# Designing a nanobody against the SecY-interacting protein of Pseudaeromonas

Target sequence: MSDQVVSALSAFFERWLRYQSSRLLPLRVALDPDWVSPCLHGPVVDGQQCWRPTLRQAPGSMANLESALNTRFHPAVAAFYGHWFSQPLQASFKGLSLTLLQPWNEADYERLQENLLAHWLMQRRLKLPESHFLATTRRDDRVISLDNLSGAVQLEQLGVGCVAVLATDLATFLNRLEPLVAPVPGEVGD

Starting nanobody (both chains numbered sequentially): QVQLQESGGGSVQAGGSLRLSCVASGSTSLLGVMDWYRQAPGKQRELVAGITFVGRTKYGDFVKGRFTISRDNAKNTVYLQMDSLKPEDTAVYYCAARPLYWSPGGRRYWGHGTQVTVSS

This is the structural model for those sequences.
């Protein structure tokens, strides 16, 4: 199960990279010396540097969050967030545009964990099923999330809960993702 | 996008108090960390205080217990209570925030700033 998520995510990175390359879209980010990443490579040119999705040297864990909440996260969460560093990836799922989230660096992984915790506690406060966000959508009140109990990937309306099931599991969801064009550097600050 | 509006700045004598507010609008239900920064003329912008969505706080070393950050998630508002003000606290104070579902590589959203002036 977790191997299937890691494999599906790796395969999606390859399709995504191929898609950008086939459209002659260089992957660059604005230089921020206070926000560096293992993803960065090559020389700085015009205040920008090239990047690529990059495998972590050691997988990240969710054990600290599980311990703090006295619970077990669905294993797909650590498989999804704990293996790579990357910029967010533009994609679509059956015509639904989305931005797949990934941490940029170790500090960003820690921030991500705090935000996963905040989302979990929000769901509990609202008496909604616990879930883990995976992607943003064009609507700021809708995210794509993983249901903690079932592992299904769902469209979630914040404050309401699941409004549609997109896939029975994360690997299936990732294998069906289609790449979209990455943002042009410098137009929206990245 | 998130828009941040500071208020509550002004002039006060040393030893006095001020309370800054920052209201977030737009997709504000999605804010994770909210911070206060300050910048005095000729100096680098520095962190004053930060607060996470779940209420964990951090403070710059110079605060030494004089300032208190708090937030009201229902009003999407962060506050900075500043007590025992010193002339060294004179600066433009900025509110900053990051979305809860923040993308890697994204930047902080910044307010326009509010002037705090402490007379000796």
């Amino acid at each position: 199960m977790s191997d299937q998520v890691v494999s599906a995510l790796s395969a999606f990175f390859e399709r995504w990279l191929r898609y950008q390359s086939s459209r002659l879209l260089p992957l660059r980010v604005a230089l921020d010396p206070d926000w560096v990443s293992p993803c960065l490579h090559g020389p700085v040119v015009d205040g920008q540097q090239c990047w690529r999705p990059t495998l972590r040297q050691a997988p990240g864990s969710m054990a600290n969050l599980e311990s703090a909440l006295n619970t077990r996260f669905h294993p797909a969460v650590a498989a999804f967030y704990g293996h790579w560093f990357s910029q967010p990836l533009q994609a679509s799922f059956k015509g639904l545009s989305l931005t797949l989230l990934q941490p940029w660096n170790e500090a960003d992984y820690e921030r991500l964990q705090e935000n996963l915790l905040a989302h979990w506690l929000m769901q509990r406060r609202l008496k909604l099923p616990e879930s883990h966000f995976l992607a943003t959508t064009r609507r700021d009140d809708r995210v794509i999330s993983l249901d903690n109990l079932s592992g299904a990937v769902q469209l979630e309306q914040l404050g309401v809960g699941c409004v549609a099931v997109l896939a029975t599991d994360l690997a299936t969801f990732l294998n069906r993702l289609e790449p979209l064009v990455a943002p042009v550097p410098g137009e929206v600050g990245d | 996008q998130v828009q941040l509006q500071e208020s509550g700045g002004g002039s006060v004598q040393a030893g006095g108090s001020l309370r800054l507010s920052c209201v977030a609008s737009g997709s504000t239900s999605l804010l994770g960390v909210m911070d206060w920064y300050r910048q005095a003329p000729g100096k680098q912008r520095e962190l004053v205080a930060g607060i996470t969505f779940v209420g964990r706080t951090k403070y710059g070393d110079f605060v030494k217990g004089r300032f208190t950050i708090s937030r009201d998630n229902a009003k999407n508002t962060v506050y900075l209570q500043m007590d025992s003000l010193k002339p060294e606290d004179t600066a433009v104070y900025y509110c900053a925030a990051r979305p809860l579902y923040w993308s890697p590589g994204g930047r902080r959203y910044w307010g326009h700033g509010t002037q705090v002036t402490v007379s000796s």

All structures and binding effects described here were predicted by computation rather than measured.

## CDR3 and CDR2 along the target helix

Mutant 1 carried L100→E in CDR3. The leucine had rested against target N115 and A118, with its backbone hydrogen-bonded to N115. There was reason to expect that the substitution made binding much weaker. No reliable pose emerged, but placing a charge at a nonpolar contact may have been costly.

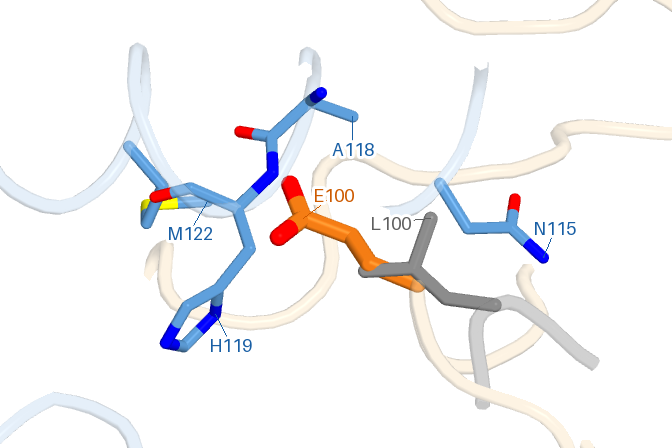
L100→E beside target N115 and A118, with the old side chain gray, the new one orange and target residues blue. These views use one predicted model apiece and draw its polar contacts as dashes; only those that persist from model to model count as bonds in the text.

Mutant 2 combined P99→I, at a position without steady contact, with L100→P at the same leucine. Relative to the working design, still the starting sequence, the pair seemed in the model to strongly disfavor complex formation. The binder could not be placed reliably. Moving a rigid proline may have distorted the loop.

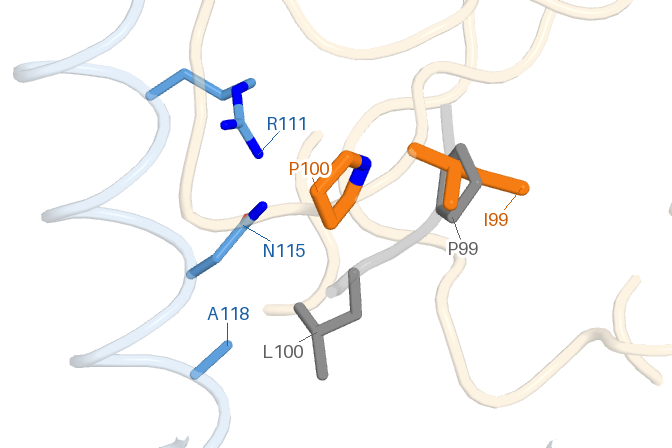
P99→I and L100→P, laid onto the earlier pose, near target R111, N115 and A118.

Mutant 3 paired F53→L with S103→T. Binder F53 had touched target A118 and M122, and binder S103 had touched target P88. With both in place, predicted binding fell. The pose was too uncertain to show why.

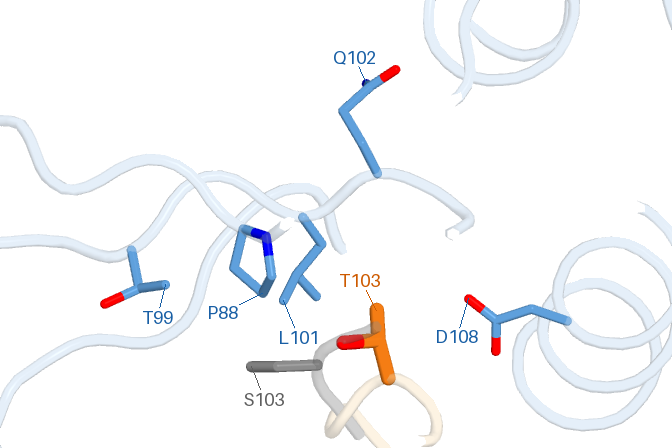
S103→T near target P88, L101 and D108.

Mutant 4 combined F53→Y and L100→E, both facing the target helix, with P104→R, replacing a proline that touched target P88. Judged against the working design, its modelled hold was firmer, and all three were carried forward.

In a shifted pose, Y53 kept the phenylalanine's contacts and added a hydrogen bond to target R125, while E100 retained the backbone bond to target N115. Binder R104 formed a salt bridge with target D32 and lay against W35 and the like-charged R111. Thus L100→E, damaging alone, was accommodated in this combination, perhaps because the binder sat differently.

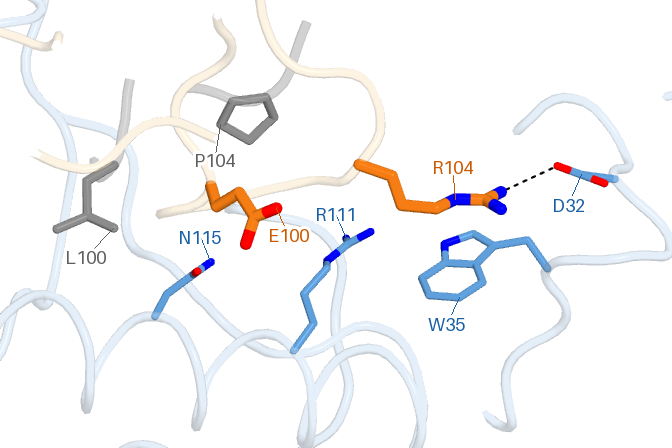
P104→R and L100→E near target D32, W35, R111 and N115, with the old binder laid onto the new pose.

## Charged residues and the hydrophobic strand surface

Mutant 5 carried R56→K, W102→Y and R104→Y. The arginines had formed salt bridges with target E114 and D32, respectively, and the tryptophan had touched target L101 and T136. There was reason to expect much weaker binding. No dependable pose was found, though disrupted charge pairing was one possible cause.

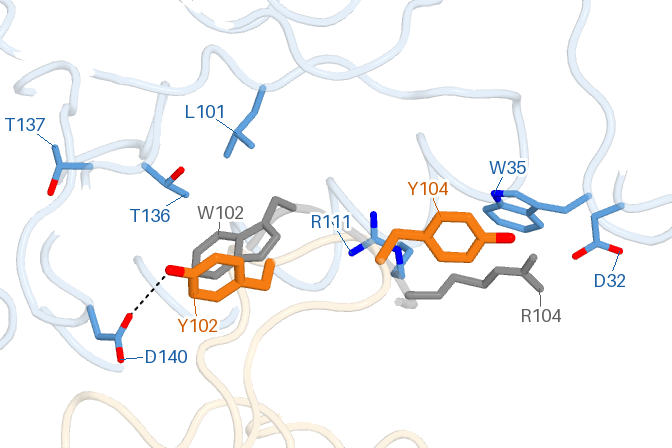
W102→Y and R104→Y near target D32, W35, L101 and T136.

Mutant 6 joined V54→L, at a valine touching target E114, L117 and A118, with P99→R, at a proline lacking a steady partner. Relative to the working design, the pair was predicted to favor complex formation, and both were kept. L54 retained the same neighbors, whereas R99 hydrogen-bonded to the backbone of target D140 and leaned on L158. Binder R107 also gained a salt bridge to D140. Either this new anchorage or fuller packing by leucine could have helped.

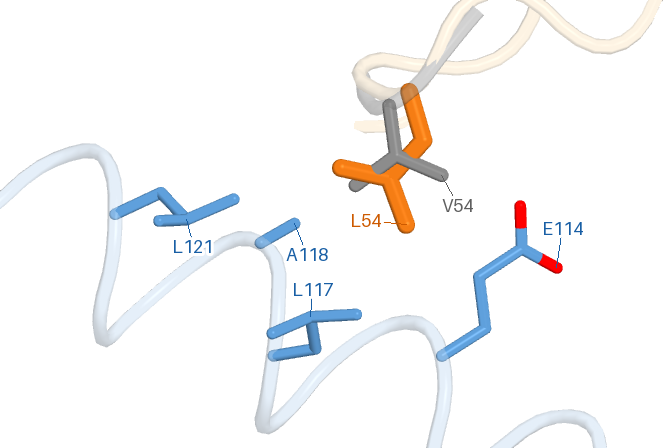
V54→L beside target E114, L117 and A118.

Mutant 7 combined R99→P, Y101→V and R104→K. On the target, the first arginine had engaged D140 and L158, the tyrosine F133, T136, V143 and L158, and the second arginine D32 and W35. With these substitutions in place, computed binding fell sharply. The pose shifted: P99 had no steady partner, V101 reached only target F133 and V143, and K104 merely grazed the surface. Several anchors had probably weakened together.

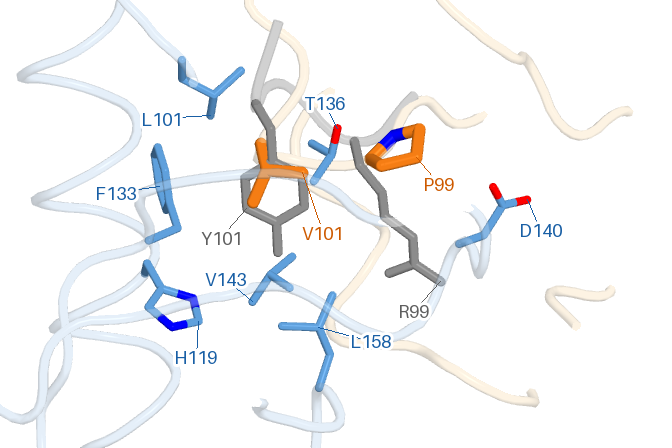
Y101→V and R99→P near target F133, D140, V143 and L158.

## CDR1 and the center of the interface

Mutant 8 carried L30→G, removing a side chain that touched target A118, H119 and M122. Judged against the working design, its predicted hold was firmer, and the glycine was retained. G30 only brushed M122, but binder E100 gained a hydrogen bond to H119 and binder T52 met target E114, while some contacts elsewhere lapsed. Removing bulk may have let neighboring loops settle against the helix.

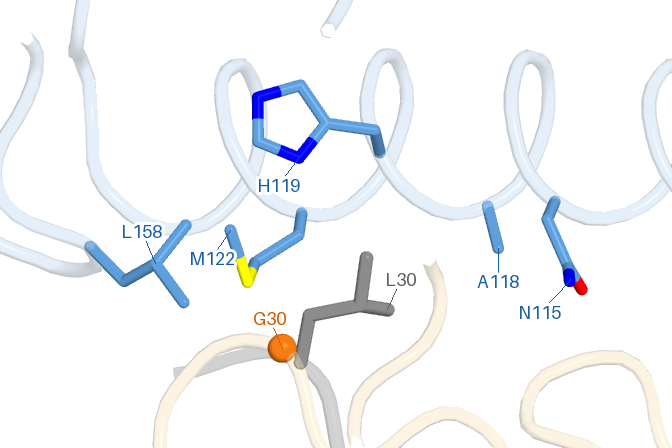
L30→G beside target A118, H119 and M122.

Mutant 9 paired R56→G with Y101→I. The arginine had bridged to target E114, while the tyrosine had covered target F133, T136 and V143 and hydrogen-bonded to the D140 backbone. There was reason to expect that the pair made binding far weaker. G56 made no lasting contact, and I101 kept only F133 and V143. Either loss could have been responsible.

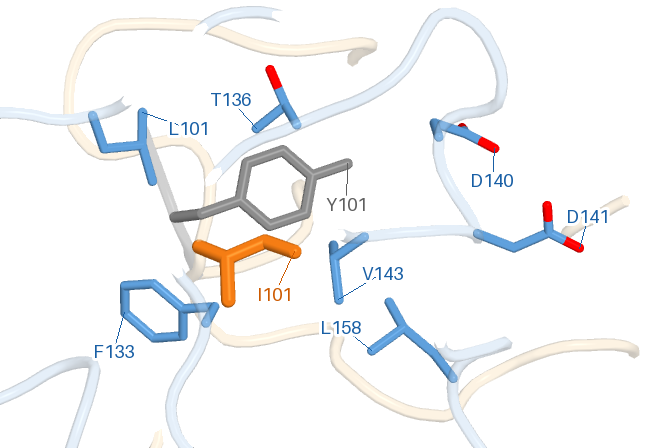
Y101→I near target F133, T136, D140 and V143.

Mutant 10 changed that tyrosine alone, through Y101→K. Relative to the working design, the substitution seemed in the model to greatly disfavor complex formation. K101 made only a backbone hydrogen bond to target N115. A flexible, charged chain was apparently a poor replacement for an aromatic ring on this largely nonpolar patch.

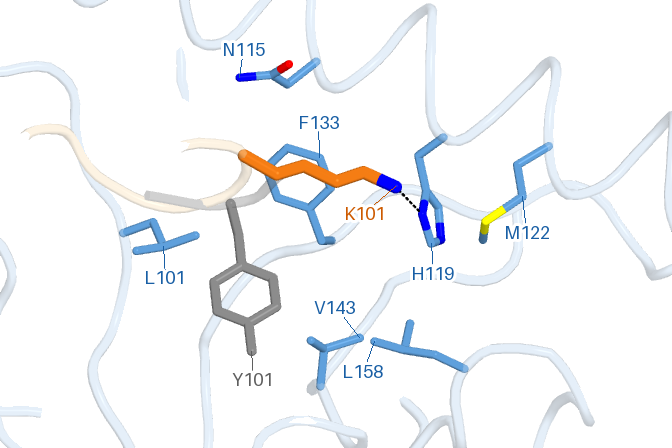
Y101→K near target N115, F133 and V143.

## The margins of the interface

Mutant 11 carried S29→N, G105→P and Y109→R. The serine had touched target M122 and L158, the glycine had grazed target G189, and the tyrosine had hydrogen-bonded to target D140. With all three in place, predicted binding fell. N29 additionally reached target G159, P105 still grazed G189, and R109 formed a salt bridge with D140, so the contacts did not explain the decline.

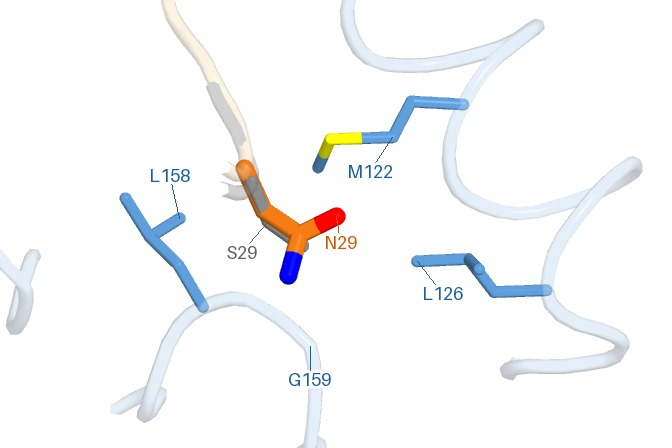
S29→N near target M122, L158 and G159.

Mutant 12 replaced the same serine alone, through S29→A. Judged against the working design, its computed hold was firmer, and alanine was carried forward. A29 still touched target M122 and L158, nonpolar neighbors that probably suited a methyl group better than a hydroxyl.

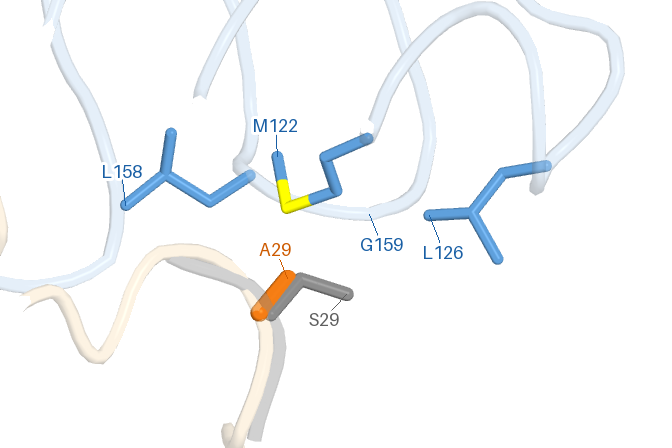
S29→A near target M122 and L158.

## The CDR3 tip and the helix face

Mutant 13 carried W102→T. The tryptophan had touched target T136 and made a backbone hydrogen bond to target R111. There was reason to expect neither stronger nor weaker binding, and the working design stayed unchanged. T102 met target P88, and binder S103 and Y109 gained packing, possibly offsetting contacts lost by the tryptophan and by binder E100.

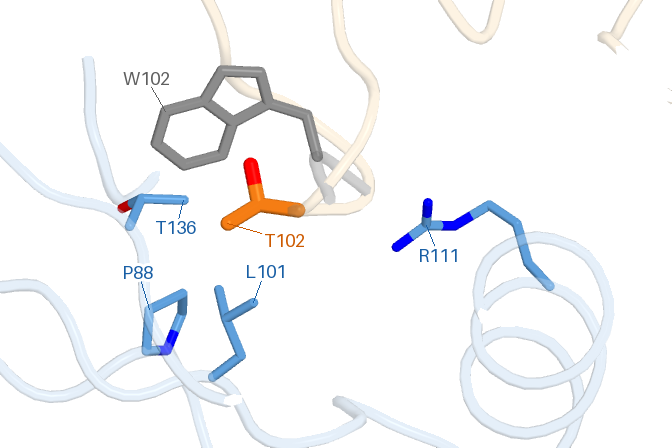
W102→T near target P88, R111 and T136.

Mutant 14 combined Y53→K, R56→G and S103→F. On the target, the tyrosine had engaged A118, M122 and R125, the arginine E114, and the serine D108 and R111. Relative to the working design, the set was predicted to strongly disfavor complex formation. F103 found target P88, T99, L101 and T136, but G56 lacked the salt bridge and K53 placed a positive charge beside R125. Lost polar bonds and repulsion probably outweighed the new packing.

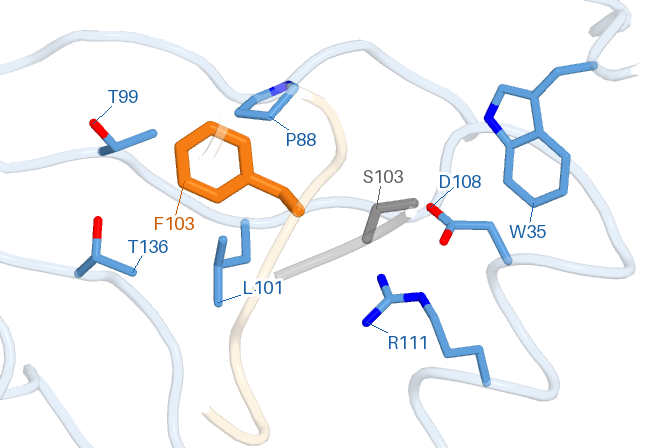
S103→F near target P88, T99, L101, D108 and T136.

Mutant 15 carried G32→N, W102→T and R107→I. Of the old residues, only the tryptophan had steady contacts, with target R111 and T136. With these substitutions in place, predicted binding rose, and all were kept.

N32 hydrogen-bonded to target N115, T102 touched target D108, and I107 rested on target D140. Binder E100 left target H119 and gained a salt bridge to R111 and another hydrogen bond to N115. Since W102→T alone had been neutral, the gain probably required one or both of its companions.

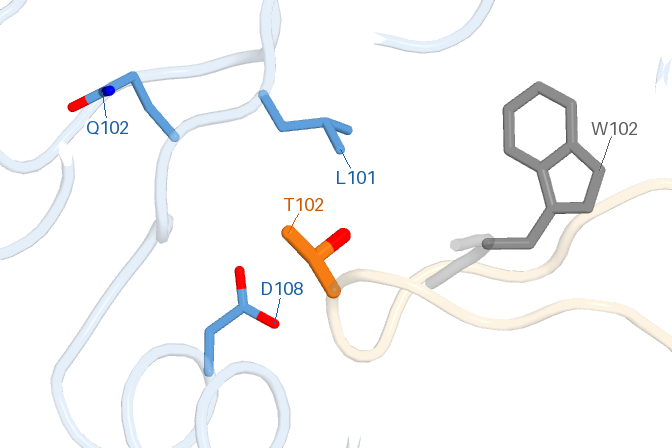
W102→T near target L101, Q102 and D108, with the old binder laid onto the new pose.

Mutant 16 introduced G30→Y, where glycine had only brushed target M122. Judged against the working design, its modelled hold was looser. Y30 touched target H119, M122, L126 and L158 and hydrogen-bonded to Q123, yet binder L54 and R99 lost packing against target A118 and D140, respectively. As with leucine here, bulk may have hindered the fit of the other loops.

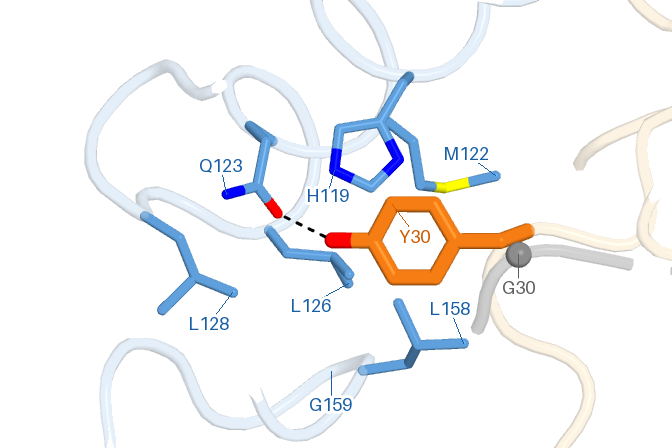
G30→Y near target H119, M122, Q123, L126 and L158.

## The whole interface

Mutant 15 was the best design overall, with a confidently modelled interface and far better predicted binding than the start. It carried S29→A, L30→G, G32→N, F53→Y, V54→L, P99→R, L100→E, W102→T, P104→R and R107→I.

Final sequence: QVQLQESGGGSVQAGGSLRLSCVASGSTAGLNVMDWYRQAPGKQRELVAGITYLGRTKYGDFVKGRFTISRDNAKNTVYLQMDSLKPEDTAVYYCAARREYTSRGGIRYWGHGTQVTVSS

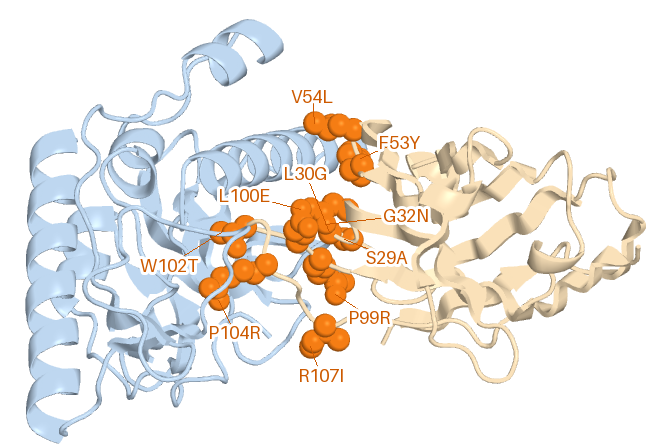
The final complex, with the target pale blue, the binder pale orange and side chains that differ from the start as orange spheres.

The predictions favored tyrosine at binder position 101, covering target L101, F133, T136 and V143, and small CDR1 residues, alanine at 29 and glycine at 30. Single substitutions supported these preferences and suggested that position 102 did not need a large ring.

Other preferences rested on combined substitutions and modelled contacts. In CDR2, the predictions favored Y53 and L54 packed around target A118, with R56 paired to target E114. Polar N32 and E100 bonded to target N115, although the glutamate was tolerated only alongside other changes. Binder S103 offered a hydrogen bond to target D108, and binder R99, I107 and Y109 surrounded target D140.

The predictions argued against bulk at binder position 30 and lysine at 101. Less directly, they also disfavored smaller aliphatic residues at 101, loss of the arginine at 56, and a positive charge facing target R125.